Shaping a nanobody against Nitrosomonas glutaredoxin 2

The target is glutaredoxin 2 from Nitrosomonas, or possibly one domain of it: MNNRAELRKLIVYGREGCHLCEDMIASLGDLQKEFRFEFVVINIDKDENLTRLYNERVPVLFAVKEKKELCHYFLDLEAFNAYLA

The starting binder is a nanobody (VHH) of 121 residues: ELQLVESGGGLVQAGGSLTVSCAASGSTLNILFMGWSRQAPGKERELVAEIFPGGLTEYADTVKGRFTISRDNAKNTLYLQMNSLKPEDTAMYYCAATKVYPGTSDTRTYWGQGTQVTVSG

Folding the sequences together gives this model.
């Protein structure tokens, strides 16, 4: 009901030297001009479990509160807009 | 099979401090995040704190500034440092771990048996 109480938080799982990761991060930065959300970038190579989960899948956009993956490789704007709507 | 065992609960005076811990053993692969929830008598279980890989943390408003969640990945152990304890913090504290399975929508959350924290005064 009250949108101020539902600040949305996202994680980008990525790695250094990943051009697709850089593209997704830049797109999310631009979307913050229109939508109210936070995101953090986590380097999967700093955690063995993250590497096992995501090594062939980065970048992954993950919704923290909903505990689900929204998209991977490329930002899916339809999924993103539906998530925030 | 993943098993979670909490410890460190006990009786403490209001204003005091206590650390509870949660040891994860068995099948610990695919755990994405861990957290603490608590349940007081007659109330529903409520989320207290969560920690994600990379150190992102979330706290319930009622404990923010007083509680700190942390994780020792080498030991697969989760901690909750509780400071400035109040009688309202009295509850059974449960450890939770959530596994994810990339490429599917499946997640699975595992719970420990809990450790009792009682704050008097």
């Amino acid at each position: 009901m009250n949108n101020r109480a539902e600040l949305r938080k996202l994680i980008v799982y990525g790695r250094e030297g990943c051009h697709l990761c850089e593209d997704m991060i830049a797109s999310l930065g631009d979307l913050q001009k229109e939508f109210r959300f936070e995101f953090v970038v986590i380097n999967i190579d700093k955690d063995e479990n993250l590497t096992r989960l995501y090594n062939e899948r980065v970048p992954v956009l993950f919704a923290v509160k909903e505990k689900k993956e929204l998209c991977h490789y490329f930002l899916d704007l339809e999924a993103f807009n539906a998530y925030l709507a | 099979e993943l098993q979670l065992v909490e410890s460190g609960g006990g009786l403490v005076q209001a204003g005091g401090s206590l650390t509870v811990s949660c040891a994860a053993s068995g099948s610990t692969l695919n755990i994405l995040f861990m957290g603490w929830s608590r349940q007081a008598p007659g109330k529903e279980r409520e989320l207290v704190a969560e920690i994600f890989p990379g150190g992102l943390t979330e706290y319930a408003d009622t404990v923010k500034g007083r509680f700190t969640i942390s994780r020792d990945n080498a030991k697969n152990t989760l901690y909750l440092q509780m400071n400035s304890l109040k009688p309202e913090d009295t509850a059974m504290y449960y450890c939770a771990a959530t596994k994810v399975y990339p490429g599917t929508s499946d997640t699975r959350t595992y719970w420990g048996q809990g450790t009792q924290v009682t704050v008097s005064g």

The site combines a helical patch on the target (N49, L50, R52, L53 and Y54) with a largely hydrophobic surface formed by I11, Y13, F62 and V64. Its charged residues include K9, D47, R57, K67 and E69. Of the nanobody's three binding loops, CDR1 and CDR2 start out touching both surfaces, while CDR3 rests mainly on the helix. Residues are numbered sequentially along each chain, without an antibody numbering scheme.

The structures and outcomes here come from a prediction model rather than from experiments, so every effect on binding is at best a reasonable guess. Each candidate is made from the best design so far and compared with it.

What does P53S do in the binder's CDR2? The modelled interface improves greatly. Proline rests against target L50, and serine keeps that contact while adding a hydrogen bond to target N49. The backbone of binder N30 also bonds to N49, and binder L32 and F52 gain packing on target Y54 and F62, although binder P102 loses its hold on the helix. Replacing the rigid ring with a small polar group may let the loops settle more comfortably. P53S is carried forward.

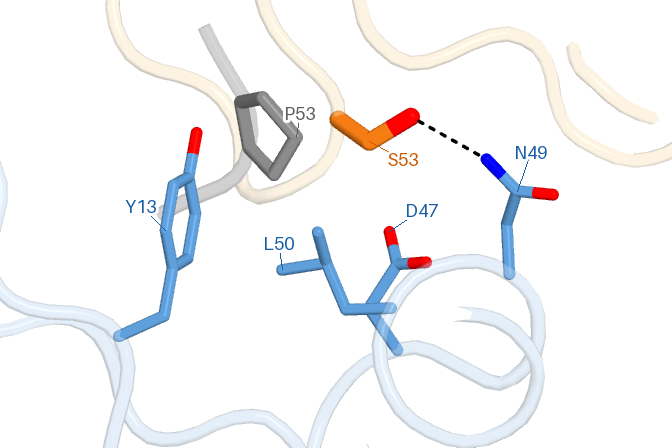
P53S near target Y13, D47, N49 and L50, with the old side chain in gray, the new one in orange and target residues in blue. Throughout, dashed lines are the polar contacts of just the one model drawn; only those that persist from model to model count as bonds in the text.

How does V100G, in CDR3, fare? It improves the modelled interface. Valine leans on target L53, which glycine hardly reaches, but binder P102 now regains its contact with that leucine. Glycine permits backbone shapes that valine resists, which may help the loop put its proline back on the helix. This candidate becomes the best design so far.

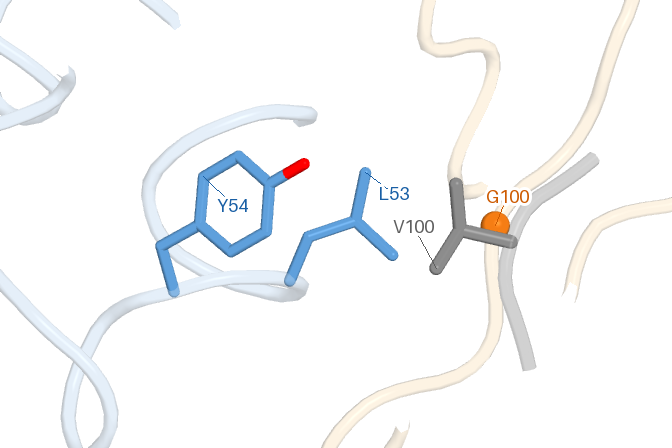
V100G beside target L53 and Y54.

What happens with E58L in CDR2? The modelled interface deteriorates. Glutamate forms a salt bridge with target K9 and touches target V64, whereas leucine keeps only the V64 contact. A greasy side chain is probably a poor neighbour for the lysine's charged tip, and E58 stays.

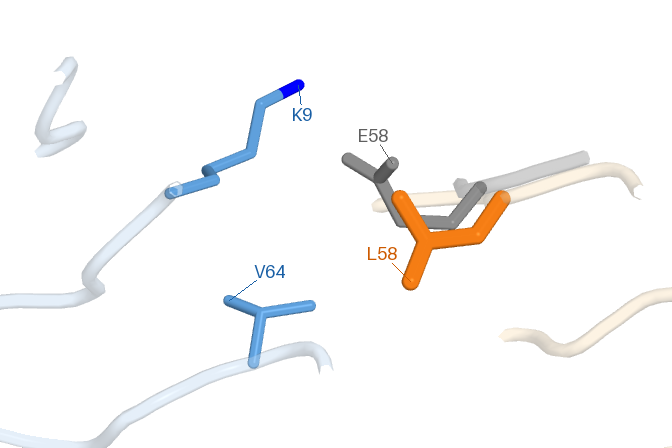
E58L with target K9 and V64.

What about pairing F33A in CDR1 with T57I in CDR2? Together they improve the modelled interface. Phenylalanine lies against target F62 and K67, while alanine only grazes K67. Binder F52 and T98 now pack against that lysine and binder L56 reaches target V64, though binder F52 and E58 lose contact with F62 and V64, respectively.

Position 57 has no lasting target contact with either side chain. Removing the ring may make room for its neighbours, but neither mutation is tested alone, so the credit belongs to the pair. Both are kept.

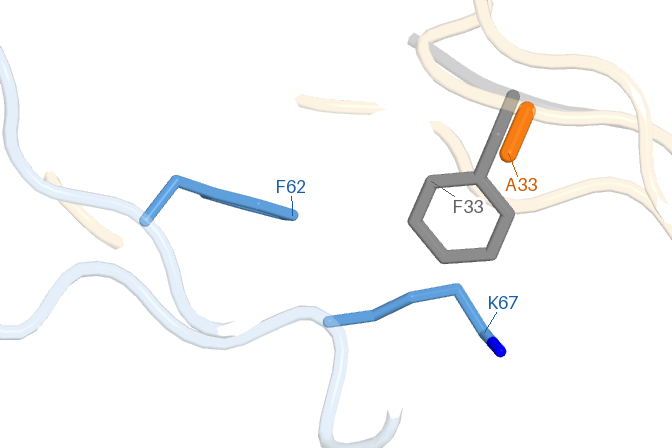
F33A next to target F62 and K67.

What comes of T107Y in CDR3? The modelled interface deteriorates sharply. Both side chains hydrogen-bond to the backbone of target K67, but the surroundings shift. Binder F52, T98 and P102 lose their packing on target I11, K67 and L53, respectively, while new contacts form with target F62 and Y54. Binder D61 also comes near the like-charged target E6. The bulky ring seems to disturb the wider fit, and threonine stays.

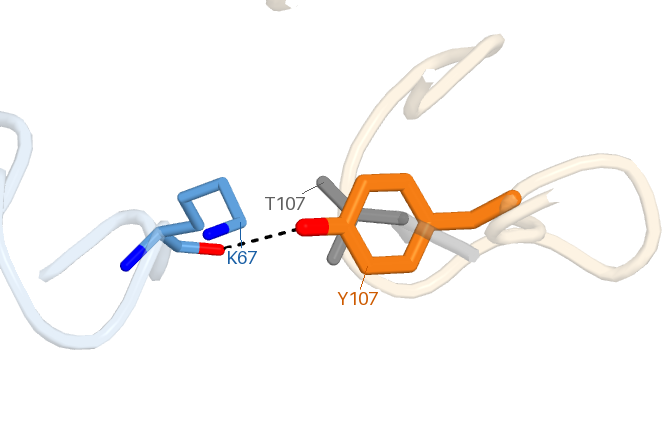
T107Y beside target K67.

How does the design respond to F52Y in CDR2? Its modelled interface deteriorates. Tyrosine preserves the ring's contacts with target I11, V64 and K67 and adds a hydrogen bond to the V64 backbone, but binder E50 stops packing against K67. The new bond may not repay the cost of taking a hydroxyl out of water and into a hydrophobic patch. Phenylalanine is retained.

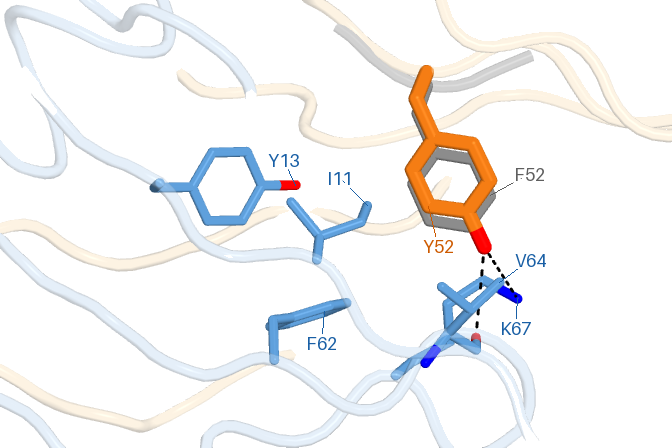
F52Y among target I11, Y13, F62, V64 and K67.

And L32Y, in CDR1? The result is a large deterioration of the modelled interface. Leucine nestles among target L53, Y54 and F62. Tyrosine gives up Y54 and extends to target K67, bonding to its backbone, while binder F52 loses target I11. The space appears to suit a compact aliphatic side chain better than a long ring with a polar tip, and L32 stays.

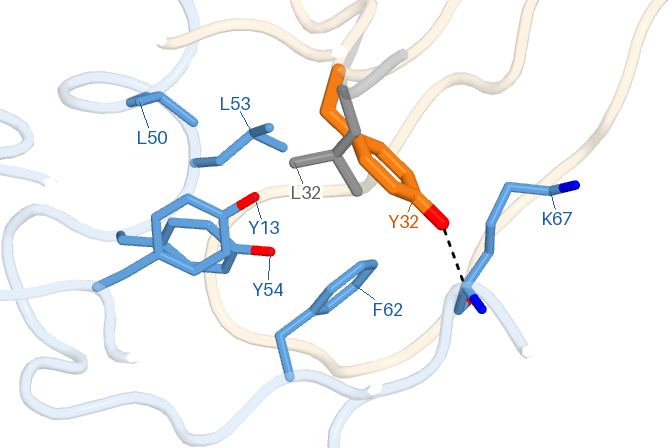
L32Y with nearby target residues, including L53, Y54, F62 and K67.

What do T104G and S105R do together in CDR3? They leave the modelled interface about the same. Position 104 only brushes target R57 and E69 in either form. Arginine at 105 lies against E69 as serine does, without the salt bridge their opposite charges might suggest. Neither mutation is carried forward.

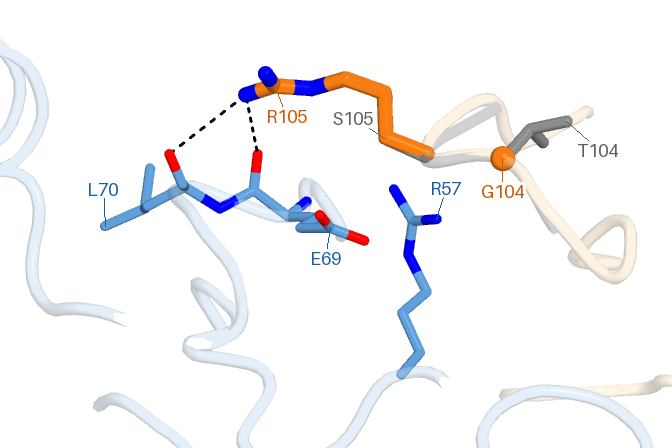
T104G and S105R near target R57, E69 and L70.

What is the effect of E58Q in CDR2? The modelled interface holds roughly steady. Glutamine loses the salt bridge and makes only glancing contact with target K9 and V64, and binder E50 loses its packing on target K67. Since leucine and glutamine both remove the charge, the lost bridge alone cannot explain the E58L result. Polarity may be what matters here. The best design so far keeps glutamate.

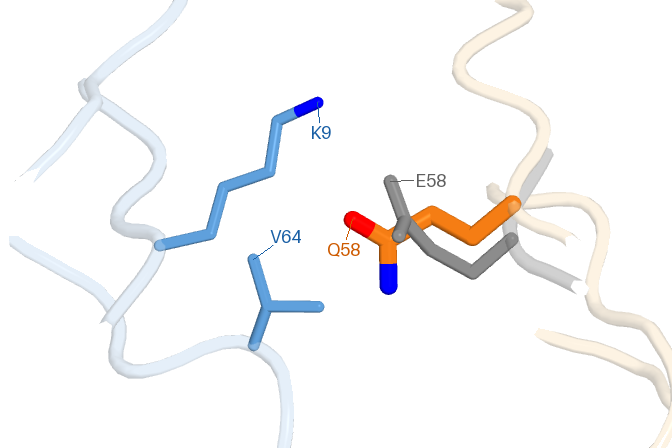
E58Q with target K9 and V64.

Where does G54V, also in CDR2, lead? The modelled interface deteriorates badly. Glycine makes a backbone hydrogen bond to target D47, which valine trades for packing on target I42. Binder I31 also loses its backbone bond to target N49, and binder L56 comes away from target V64. The loop probably depends on glycine's small size or flexibility to sit this close, and G54 remains.

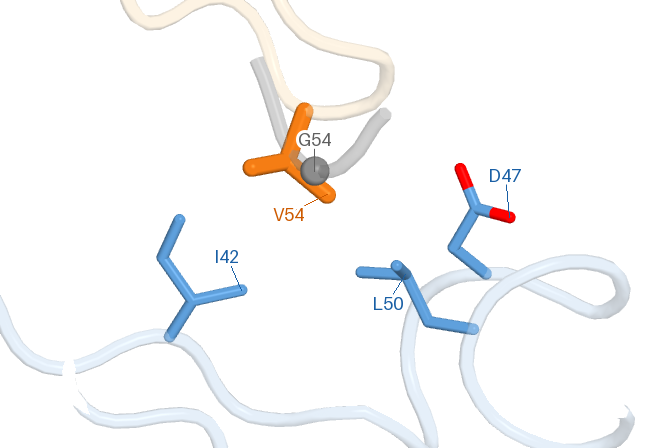
G54V among target I42, D47 and L50.

What if S53K in CDR2 is combined with P102I in CDR3? A steep deterioration of the modelled interface follows. Lysine keeps serine's contact with target L50 and adds D47, while isoleucine keeps proline's contact with target L53 and adds R52. However, binder N30 and I31 lose their backbone bonds to target N49, and N30 loses its bond to R52. The larger side chains may push CDR1 off the helix, though the blame cannot be assigned to either alone. Both are dropped.

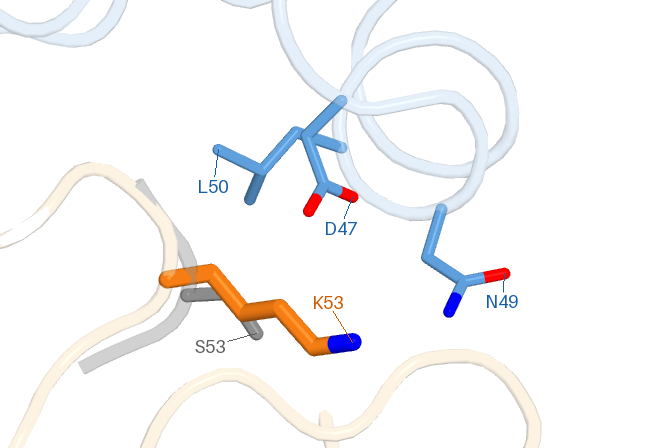
S53K near target D47, N49 and L50.

How does T104L play out in CDR3? Little changes in the modelled interface. Like threonine, leucine only skims target R57 and E69, so the added hydrophobic bulk apparently finds nothing to settle against. The mutation is not kept.

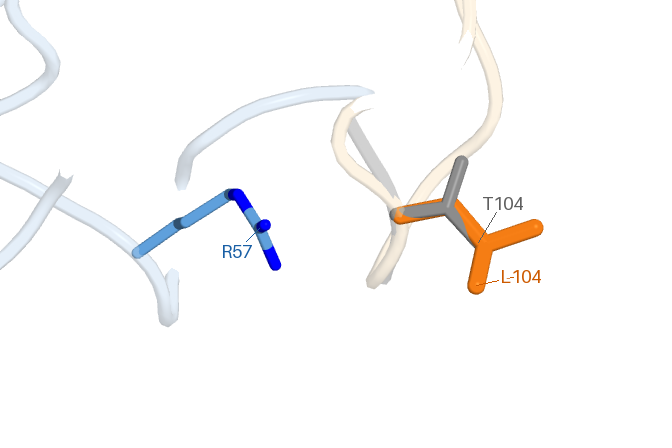
T104L beside target R57.

What does L56R bring to CDR2? The modelled interface deteriorates. Arginine retains leucine's contacts with target I11 and V64, reaches target V40 and forms a salt bridge with target E38. It also puts a positive charge near target K9, and binder F52 slips off I11. Repulsion and disturbed packing plausibly outweigh the new bridge, and leucine stays.

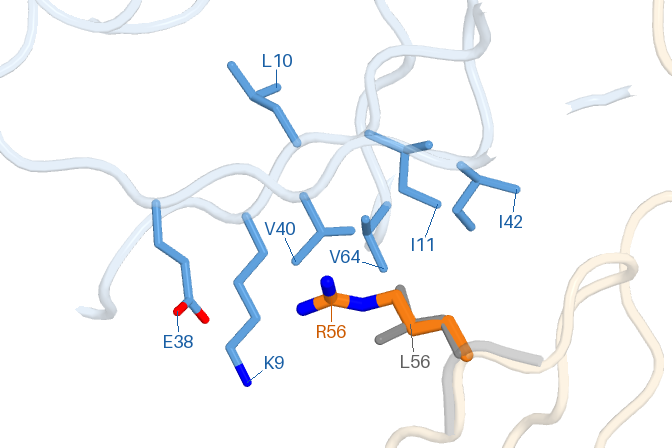
L56R with surrounding target residues, including K9, I11, E38, V40 and V64.

What about L29I in CDR1? The modelled interface is essentially unchanged. Leucine sits at the fringe of target N49 and R52, while isoleucine packs against R52. That contact at the rim seems to count for little, and the candidate is set aside.

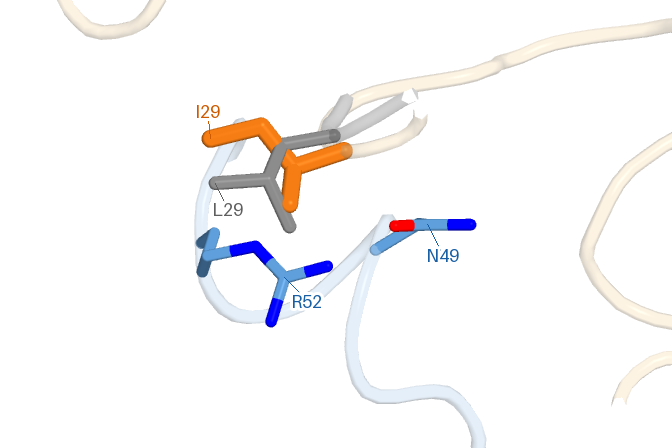
L29I near target N49 and R52.

How does I31V fare in the same loop? It makes no real difference to the modelled interface. Both residues hydrogen-bond to target N49 through the backbone, which probably explains why the side chain can shrink by a carbon. I31 is retained.

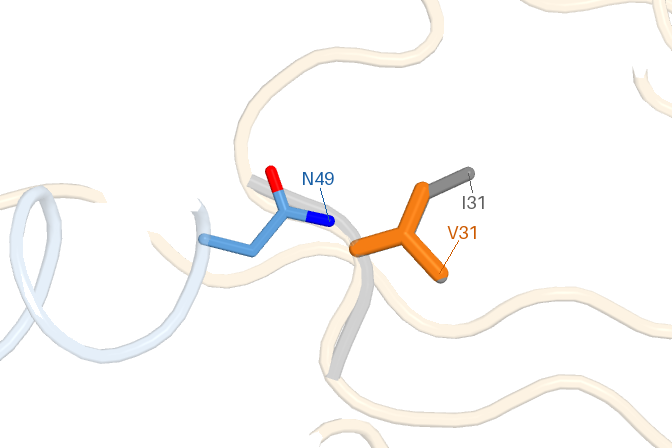
I31V beside target N49.

What follows from Y101F and G103F in CDR3? The modelled interface comes out much as before. Either ring at 101 makes only faint contact with target L53, and phenylalanine at 103 preserves glycine's backbone bond to target R57. Unlike binder G54, this glycine appears to have room for a side chain. The pair is not carried forward.

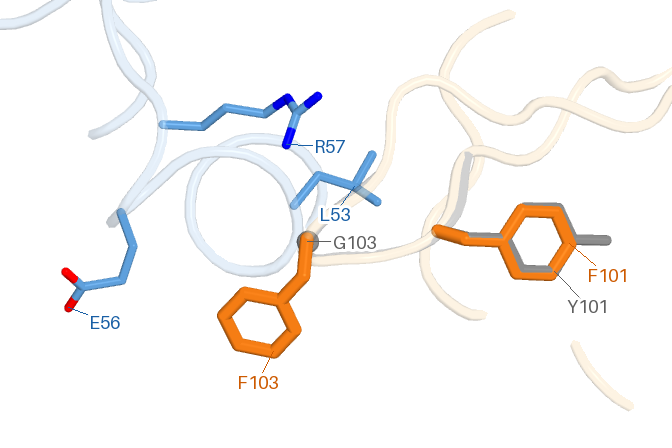
Y101F and G103F near target L53, E56 and R57.

What does T107V do in CDR3? The modelled interface stays about level. Valine resembles threonine in shape but lacks its hydroxyl, so the hydrogen bond to the backbone of target K67 disappears. Tyrosine keeps that bond and fares far worse, which suggests that size matters more here than hydrogen bonding. Threonine stays.

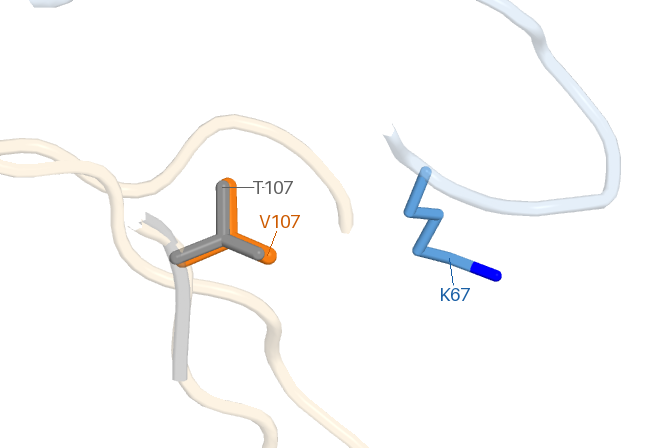
T107V next to target K67.

And what happens with A33G in CDR1? The modelled interface deteriorates. Alanine's light touch on target K67 is gone, as is the packing of binder E50 on K67 and of binder L56 on target V64. The methyl group may support its neighbours, or glycine may leave the backbone too loose. Alanine is kept.

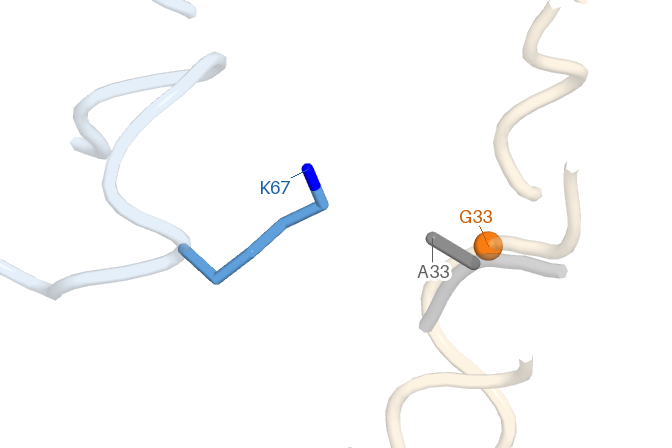
A33G beside target K67.

The best design overall carries F33A, P53S, T57I and V100G. Its modelled interface is greatly improved over the start and is predicted with confidence.

Its sequence is: ELQLVESGGGLVQAGGSLTVSCAASGSTLNILAMGWSRQAPGKERELVAEIFSGGLIEYADTVKGRFTISRDNAKNTLYLQMNSLKPEDTAMYYCAATKGYPGTSDTRTYWGQGTQVTVSG

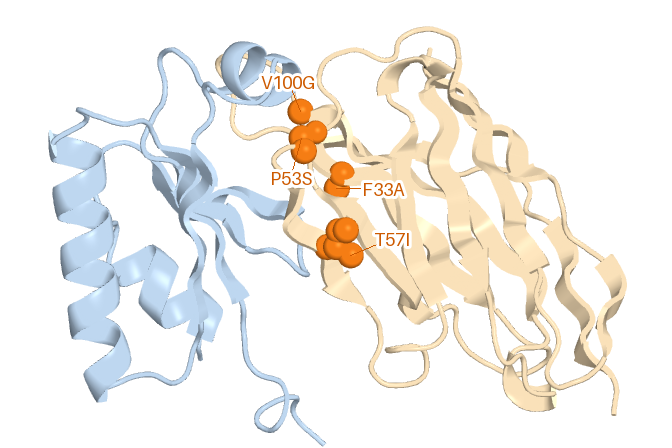
The final complex, with the target in pale blue, the binder in pale orange and the side chains that differ from the start as orange spheres.

So what does this target want from a binder? Around the target's D47 and N49, the predictions favor small residues and backbone hydrogen bonds. Serine at binder position 53 and glycine at 54 appear to allow a close approach, with binder N30 and I31 bonding to N49. In CDR3, glycine at 100 is preferred to valine and goes with binder P102 resting on target L53.

On the hydrophobic surface, the predictions favor leucine at binder positions 32 and 56 and phenylalanine at 52. Target K67 is met by a salt bridge from binder E50, a position never varied, and by packing from binder F52 and T98. Nearby, binder position 33 does better with alanine than glycine, and 107 suits something the size of threonine or valine. Position 58, facing target K9, prefers a polar side chain that need not be charged.

Binder positions 29, 31, 101 and 103 to 105 tolerate the mutations tried without gaining from them. The changes to avoid, by these predictions, are tyrosine at 32, 52 or 107, valine at 54, arginine at 56, leucine at 58 and the pairing of S53K with P102I. Several of these add a hydrogen bond or salt bridge yet lose ground overall, so a new contact is best weighed against what it displaces.